Engineer: The target is ribosomal RNA large subunit methyltransferase H from Bacillota: MKLIAVGKNKDKALQSLEKEYIKRLGAFTKMEVIEVRDEANDHADRPAEAELIKDKEGKRVLEKIRDNDFVILLDLHGSMESSESFAKKMDEWLTRSSSLVFVIAGSLGPGHEVLRRANVRWKLSDLTFTHLMTRILVLEQVYRAYMINNNRSYHK
The starting minibinder is: GIEEIEAMAKEVAEVAASDLSSGEKLTKFIRLHVPVFRELMSTSNPEEKAMLKRVLRVLQPLIKKNQ

Here is the predicted structure of the unmutated complex.
């Protein structure tokens, strides 16, 4: 299982918490967090430049994705799920593919090719989170999904 | 439950008012954010959802302030 994120995690508190979740997930799956380089976006207010940045970042994401990967894109326009509903969907996705890949795009959002590649678009919440905090919340929800699907008490 | 959510909100306020360093506050706010989000995604009670959303709205600026 992979989590591909655009941009570097420089926050020590988030790094420590991310490592804790990867370790907990180790009871169920090998979670690999893959960082791809973001682009400088000093002029990202210009629509053409924003699209170019999203395309470059998107290409780096797609280089880490294989044809048989089932891709879940974190997207503000995606579908929201309860922890129970997400657990059911994740179990279904694992039936269709042995390789799940979660994608967190850069600060400007996903490029067109990443949107086209995505099998599912998932919205965490109506609330806005930083891209770094979003990594933690994705890992938390995946861990809870495994705990629910294996009838463990973590979710209660 | 309502009491547990009120305890979460109280802990956020206590950390915010504390003499802890910005780095220590950030660590505590990030760690508090997770169980609040977890409960928000689990509860079907509209009152609990509203309370949890308010706690998250308080936490987000506090995290940003201490980064």
């Amino acid at each position: 299982m992979k989590l591909i994120a655009v941009g570097k995690n420089k926050d020590k508190a988030l790094q420590s918490l991310e490592k804790e979740y990867i370790k907990r997930l180790g009871a169920f799956t090998k979670m690999e967090v893959i960082e791809v380089r973001d682009e400088a976006n000093d002029h990202a207010d210009r629509p053409a430049e924003a699209e170019l940045i999203k395309d470059k970042e998107g290409k780096r994401v797609l280089e880490k994705i294989r044809d048989n990967d089932f891709v879940i894109l974190l997207d503000l326009h995606g579908s929201m799920e309860s922890s129970e509903s997400f657990a059911k969907k994740m179990d279904e996705w694992l039936t269709r593919s042995s390789s799940l890949v979660f994608v967190i795009a850069g600060s400007l959002g996903p490029g067109h090719e990443v949107l086209r590649r995505a099998n599912v678009r998932w919205k965490l919440s109506d609330l806005t989170f930083t891209h770094l905090m979003t990594r933690i919340l994705v890992l938390e929800q995946v861990y809870r999904a495994y705990m629910i699907n294996n009838n463990r008490s973590y979710h209660k | 439950g309502i009491e547990e959510i009120e305890a979460m909100a109280k802990e956020v306020a206590e950390v915010a008012a504390s003499d802890l360093s910005s780095g220590e506050k950030l660590t505590k706010f990030i760690r508090l954010h997770v169980p609040v989000f977890r409960e928000l995604m689990s509860t079907s009670n509209p009152e609990e959802k509203a309370m949890l959303k308010r706690v998250l709205r308080v936490l987000q600026p506090l995290i940003k302030k201490n980064q």
All structures and binding effects here are computed, not measured.

Would E14A+D19S+E39F+S42G help or hurt a starting design with no reliable pose?

Analyst: It is predicted to help, and this becomes the parent sequence. Binder G42, in helix 2, grazes target S83, while the other new residues make no lasting contact. The contacts don't explain the gain.

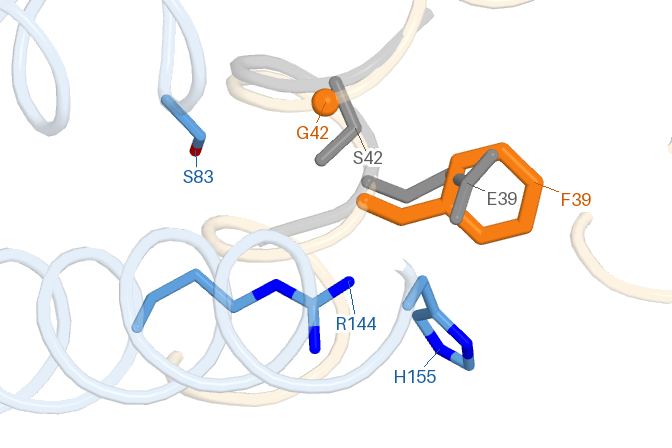
S42G and E39F are shown with target S83, R144 and H155, with old side chains gray, new ones orange and target residues blue. The close-ups each come from a single predicted structure, whose polar contacts are dashed; the discussion ignores those that don't recur across predictions.

Engineer: Binder F37 sits against target L124, F129, L137 and Q141. Binder M41 meets target S83 and Q141, and binder K53 and R57 touch target L127. How would F37L+M41Y+K53A+R57V change the interaction?

Analyst: It would greatly weaken predicted binding, leaving no dependable pose. Smaller side chains at 37, 53 and 57 may cover the hydrophobic surface poorly.

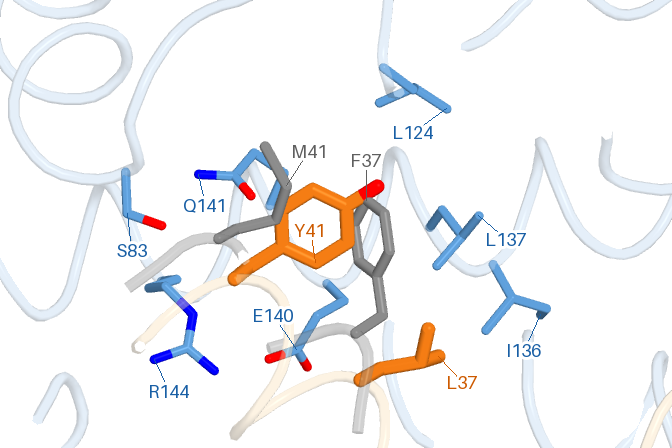
M41Y and F37L are shown with target S83, L124, L137 and Q141.

Engineer: Binder M41 hydrogen-bonds to target S83 through its backbone. Does M41K alone make a better binder than the parent sequence?

Analyst: No, a poorer one in the prediction, with uncertain placement. Lysine has the same backbone, so its charged side chain probably suits the spot beside target Q141 less well.

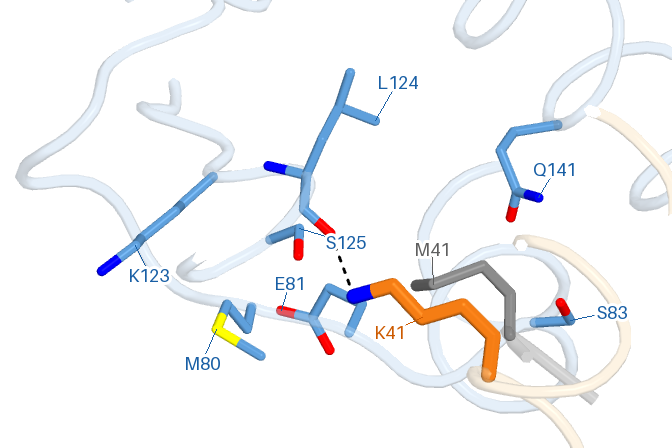
M41K is shown with target E81, S83 and Q141.

Engineer: Binder T27 and I30 touch target A13 and L14 respectively, and binder Q60 grazes target T128 and F129. Does T27D+I30M+M41R+Q60S gain or lose affinity?

Analyst: It loses much predicted affinity, and no clear pose emerges. Another positive charge at 41 may contribute.

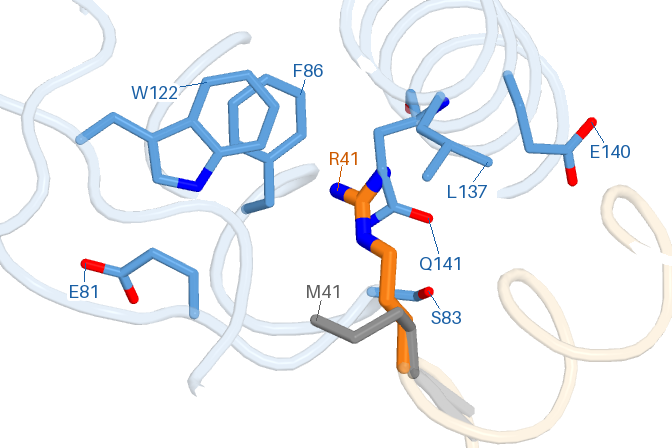
M41R is overlaid on the parent's pose, with target E81, S83 and Q141.

Engineer: Binder R38 forms a salt bridge with target E140 and lies against target R144. Is binding stronger or weaker with F37N+R38Q+M41R+G42E?

Analyst: Far weaker, as modelled, with no settled pose. Losing both the aromatic ring and the salt bridge is a plausible cause.

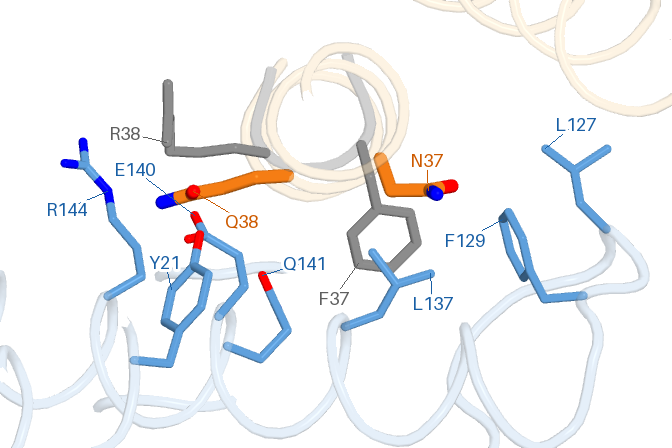
R38Q and F37N are overlaid on the parent's pose, with target F129, L137, E140 and R144.

Engineer: M41L+R57V+Q60L changes residues beside target S83, L127 and F129. Is it an upgrade?

Analyst: No, a large predicted downgrade, without a reliable pose. Branched hydrophobic side chains may fit worse than the flexible originals, though no single mutation can be blamed.

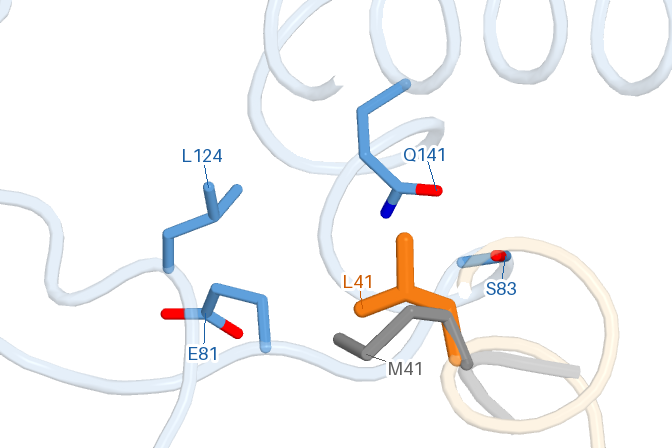
M41L is overlaid on the parent's pose, with target S83, L124 and Q141.

Engineer: Binder L40 grazes target L127, and binder L56 rests on target L127 and F129. Would F37M+L40Y+L56P help or hurt?

Analyst: It is expected to hurt badly, and the placement becomes uncertain. Proline may disrupt helix 3, and methionine lacks phenylalanine's flat packing face.

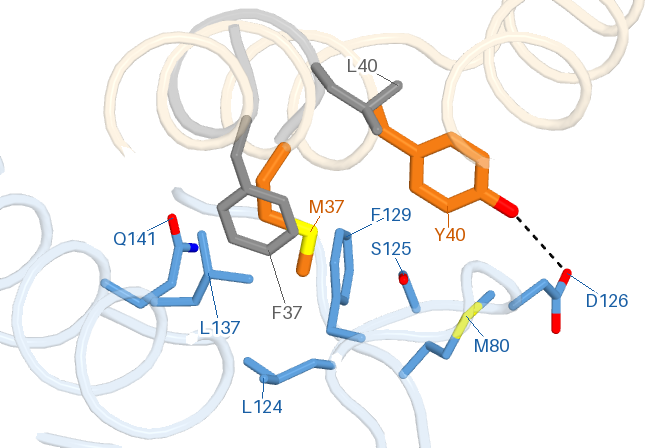
F37M and L40Y are shown with target L124, F129 and L137.

Engineer: Binder R31 touches target L17 and forms a salt bridge with target E20. How would R31K+L56I+R57L+Q60S change the interaction?

Analyst: It would sharply weaken modelled binding, with no clear pose. Lysine keeps the charge, so its shorter reach or the altered helix 3 may be responsible.

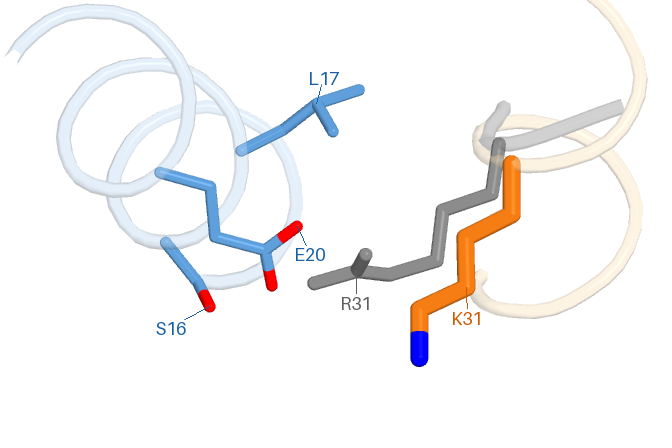
R31K is overlaid on the parent's pose, with target S16, L17 and E20.

Engineer: Binder V34, like R38, lies against target E140. Does T27V+V34L+R38Y+G42H make a better binder?

Analyst: No, a far poorer one by prediction, lacking a dependable pose. Tyrosine cannot keep the salt bridge, and added bulk at 34 and 42 may crowd the interface.

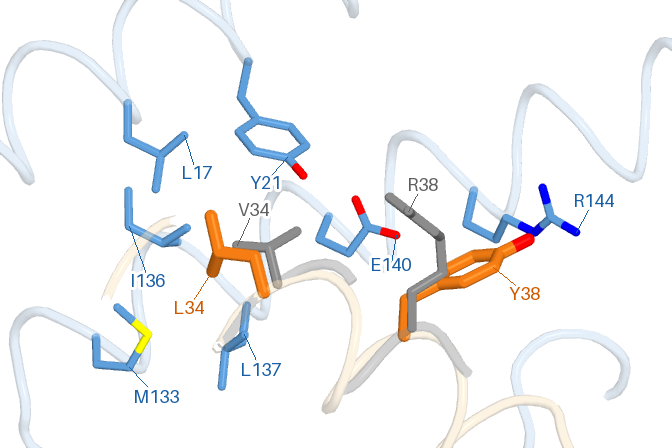
R38Y and V34L are overlaid on the parent's pose, with target Y21, E140 and R144.

Engineer: Binder L26, in helix 2, has no consistent target contact. Does L26Y gain or lose affinity?

Analyst: It gains a great deal of predicted affinity and joins the parent sequence. The tyrosine hydrogen-bonds to target D11 and nestles against D11 and A13, probably anchoring this end of the helix with a reach and hydroxyl that leucine lacks. Elsewhere, binder K53 gains a salt bridge with target D126, and binder R38 nears the similarly charged target R24.

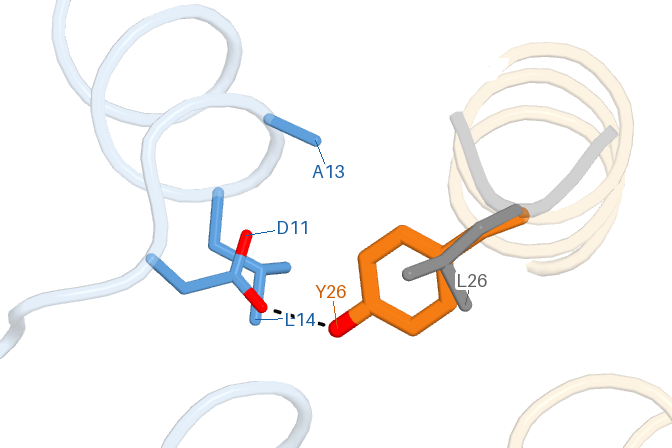
L26Y is shown with target D11, A13 and L14.

Engineer: Binder R38 now also reaches target Y154, H155 and K156, and binder E4 grazes that lysine. Is binding stronger or weaker with E4M+Y26M+R31V+R38E?

Analyst: Much weaker in the prediction, with no settled placement. Likely causes are losing the tyrosine's hydrogen bond and both arginines' salt bridges, and putting a negative charge beside target E140.

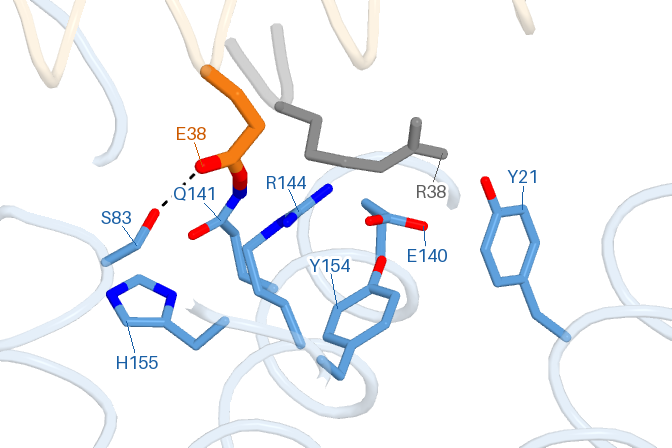
R38E is shown with target E140, R144 and Y154.

Engineer: Y26R+F37K+R38H+F39V replaces partners of target D11, L137 and E140, plus the noncontacting binder F39. Is it an upgrade?

Analyst: No, a steep computed downgrade, without a trustworthy pose. Placing lysine in the hydrophobic patch is probably costly, though the other mutations may matter too.

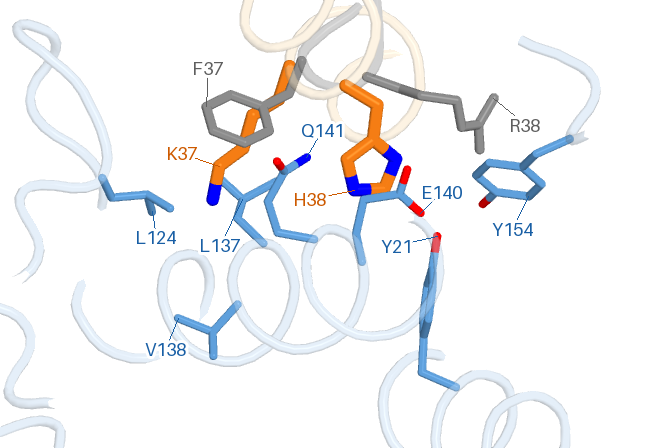
R38H and F37K are overlaid on the parent's pose, with target L124, L137 and E140.

Engineer: Binder R31 still pairs with target E20. Would R31L alone help or hurt?

Analyst: It is predicted to hurt greatly, leaving no clear pose. Leucine cannot pair with glutamate, so this single mutation suggests the salt bridge is important.

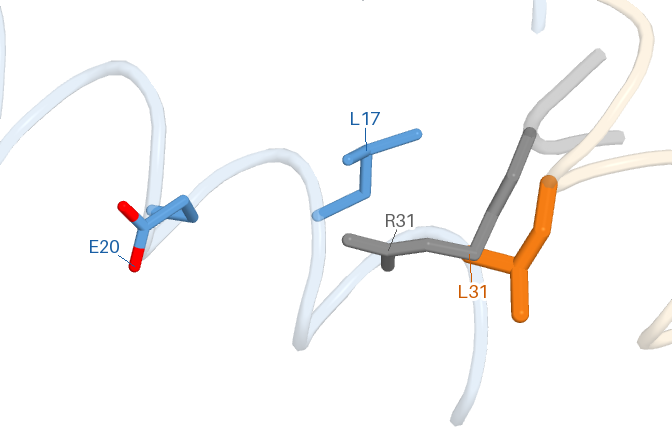
R31L is shown with target L17 and E20.

Engineer: How would R31L+F37Y+M41N change the interaction, given that it also alters residues touching target Q141?

Analyst: It would greatly weaken predicted binding, and the pose is unresolved. R31L is damaging by itself, so this says little about the other two.

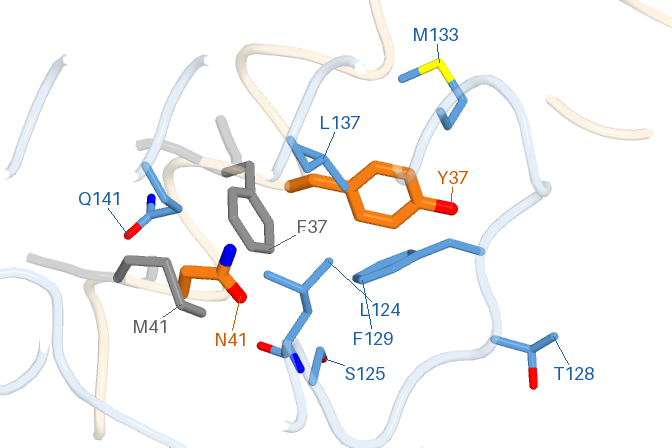
F37Y and M41N are shown with target L124, F129, L137 and Q141.

Engineer: Binder M8 and L52 lack lasting contacts, while binder M41 meets target S83 and Q141, and binder K53 meets target D126 and L127. Does M8L+M41Q+L52A+K53E make a better binder?

Analyst: Yes, a far better one as modelled, and all four mutations carry forward. Binder Q41 keeps methionine's contacts and adds a hydrogen bond to the backbone of target E81. Binder E53 loses the salt bridge but still touches target L127, and binder L8 and A52 make no regular contact. Glutamine's neutral amide may explain the gain, but it isn't tested alone.

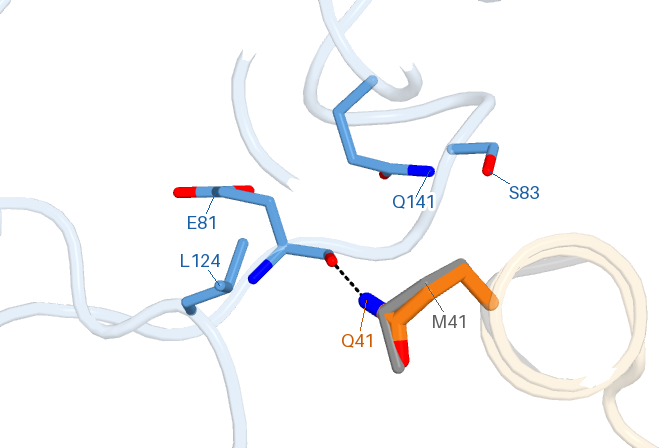
M41Q is shown with target E81, S83 and Q141.

Engineer: Binder K10, in helix 1, has no persistent target contact. Does K10A gain or lose affinity?

Analyst: Neither, as predicted affinity is about the same, so the parent sequence stays. Alanine doesn't engage the target either, which is probably why.

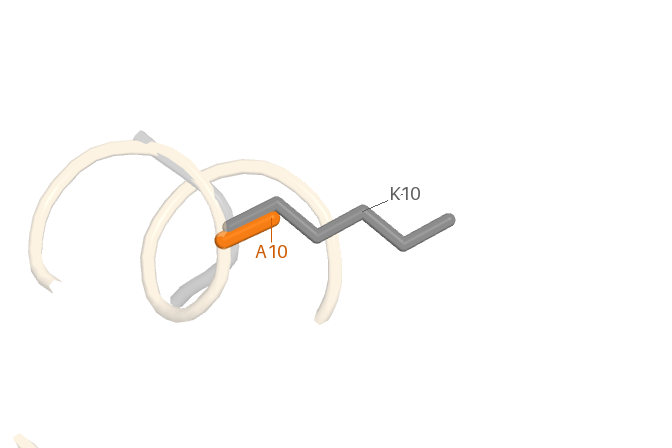
K10A is shown with no target residue close enough to draw.

Engineer: Binder L40 and E53 adjoin target L127, and binder Q60 brushes target T128 and F129. Is binding stronger or weaker with L40I+E53Q+Q60L?

Analyst: Weaker, by prediction. Binder L60 rests on target F129, but binder I40 and Q53 lose touch. Binder I30 trades target M133 for A13, binder H33 gains target L137, and binder R38 loses its salt bridge with target E140. The losses may outweigh the new packing.

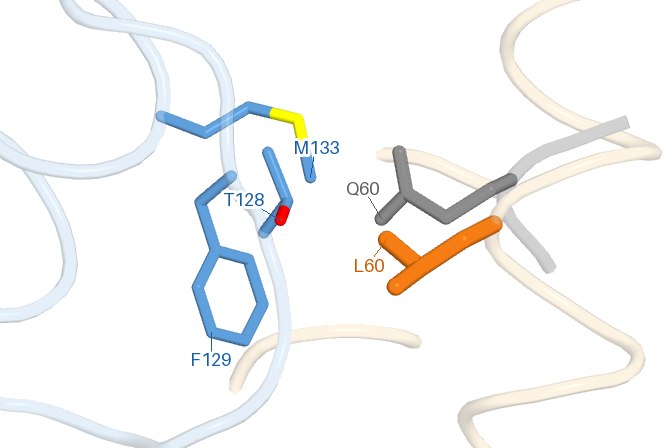
Q60L is shown with target T128, F129 and M133.

Engineer: Binder L56 touches target L127 and F129, while binder P35 and P61 make no consistent contact. Is P35A+L56V+P61V an upgrade?

Analyst: Yes, a predicted upgrade, and it becomes the parent sequence. Binder V56 keeps only target L127, binder A35 and V61 gain no lasting partners, and binder R31 loses target L17. The contacts don't explain the gain, but replacing prolines may steady helices 2 and 3.

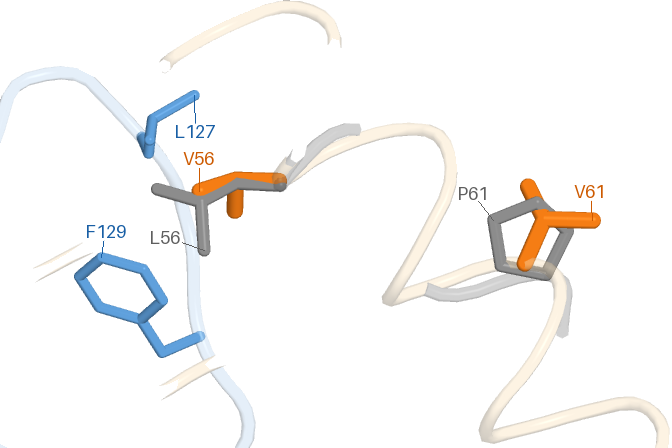
L56V and P61V are shown with target L127 and F129.

Engineer: Which design is best overall?

Analyst: The one carrying M8L+E14A+D19S+L26Y+P35A+E39F+M41Q+S42G+L52A+K53E+L56V+P61V. It has a confidently modelled interface and is predicted to bind far better than the start.

Its sequence is: GIEEIEALAKEVAAVAASSLSSGEKYTKFIRLHVAVFRFLQGTSNPEEKAMAERVVRVLQVLIKKNQ

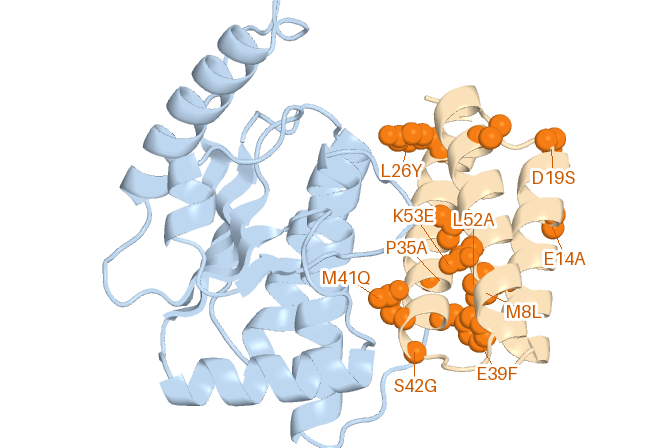
The whole complex is shown with the target pale blue, the binder pale orange and side chains differing from the start as orange spheres.

Engineer: What does this target want from a binder?

Analyst: The predictions favor an interface carried by binder helix 2. Single mutations support tyrosine at 26 for target D11 and A13, and arginine at 31 for target E20. Combined mutations suggest phenylalanine at 37 for target L124, F129 and L137, arginine at 38 for target E140, and glutamine at 41 for target E81 and S83.

Binder I30, H33 and V34 add packing between these anchors. On helix 3, binder E53, V56 and R57 cover target L127, and binder Q60 hydrogen-bonds to the backbone of target T128.

The predictions disfavor losing the salt bridge at 31 or placing a positive charge at 41. More tentatively, they favor leaving 37 and 38 unchanged and keeping prolines out of the helices.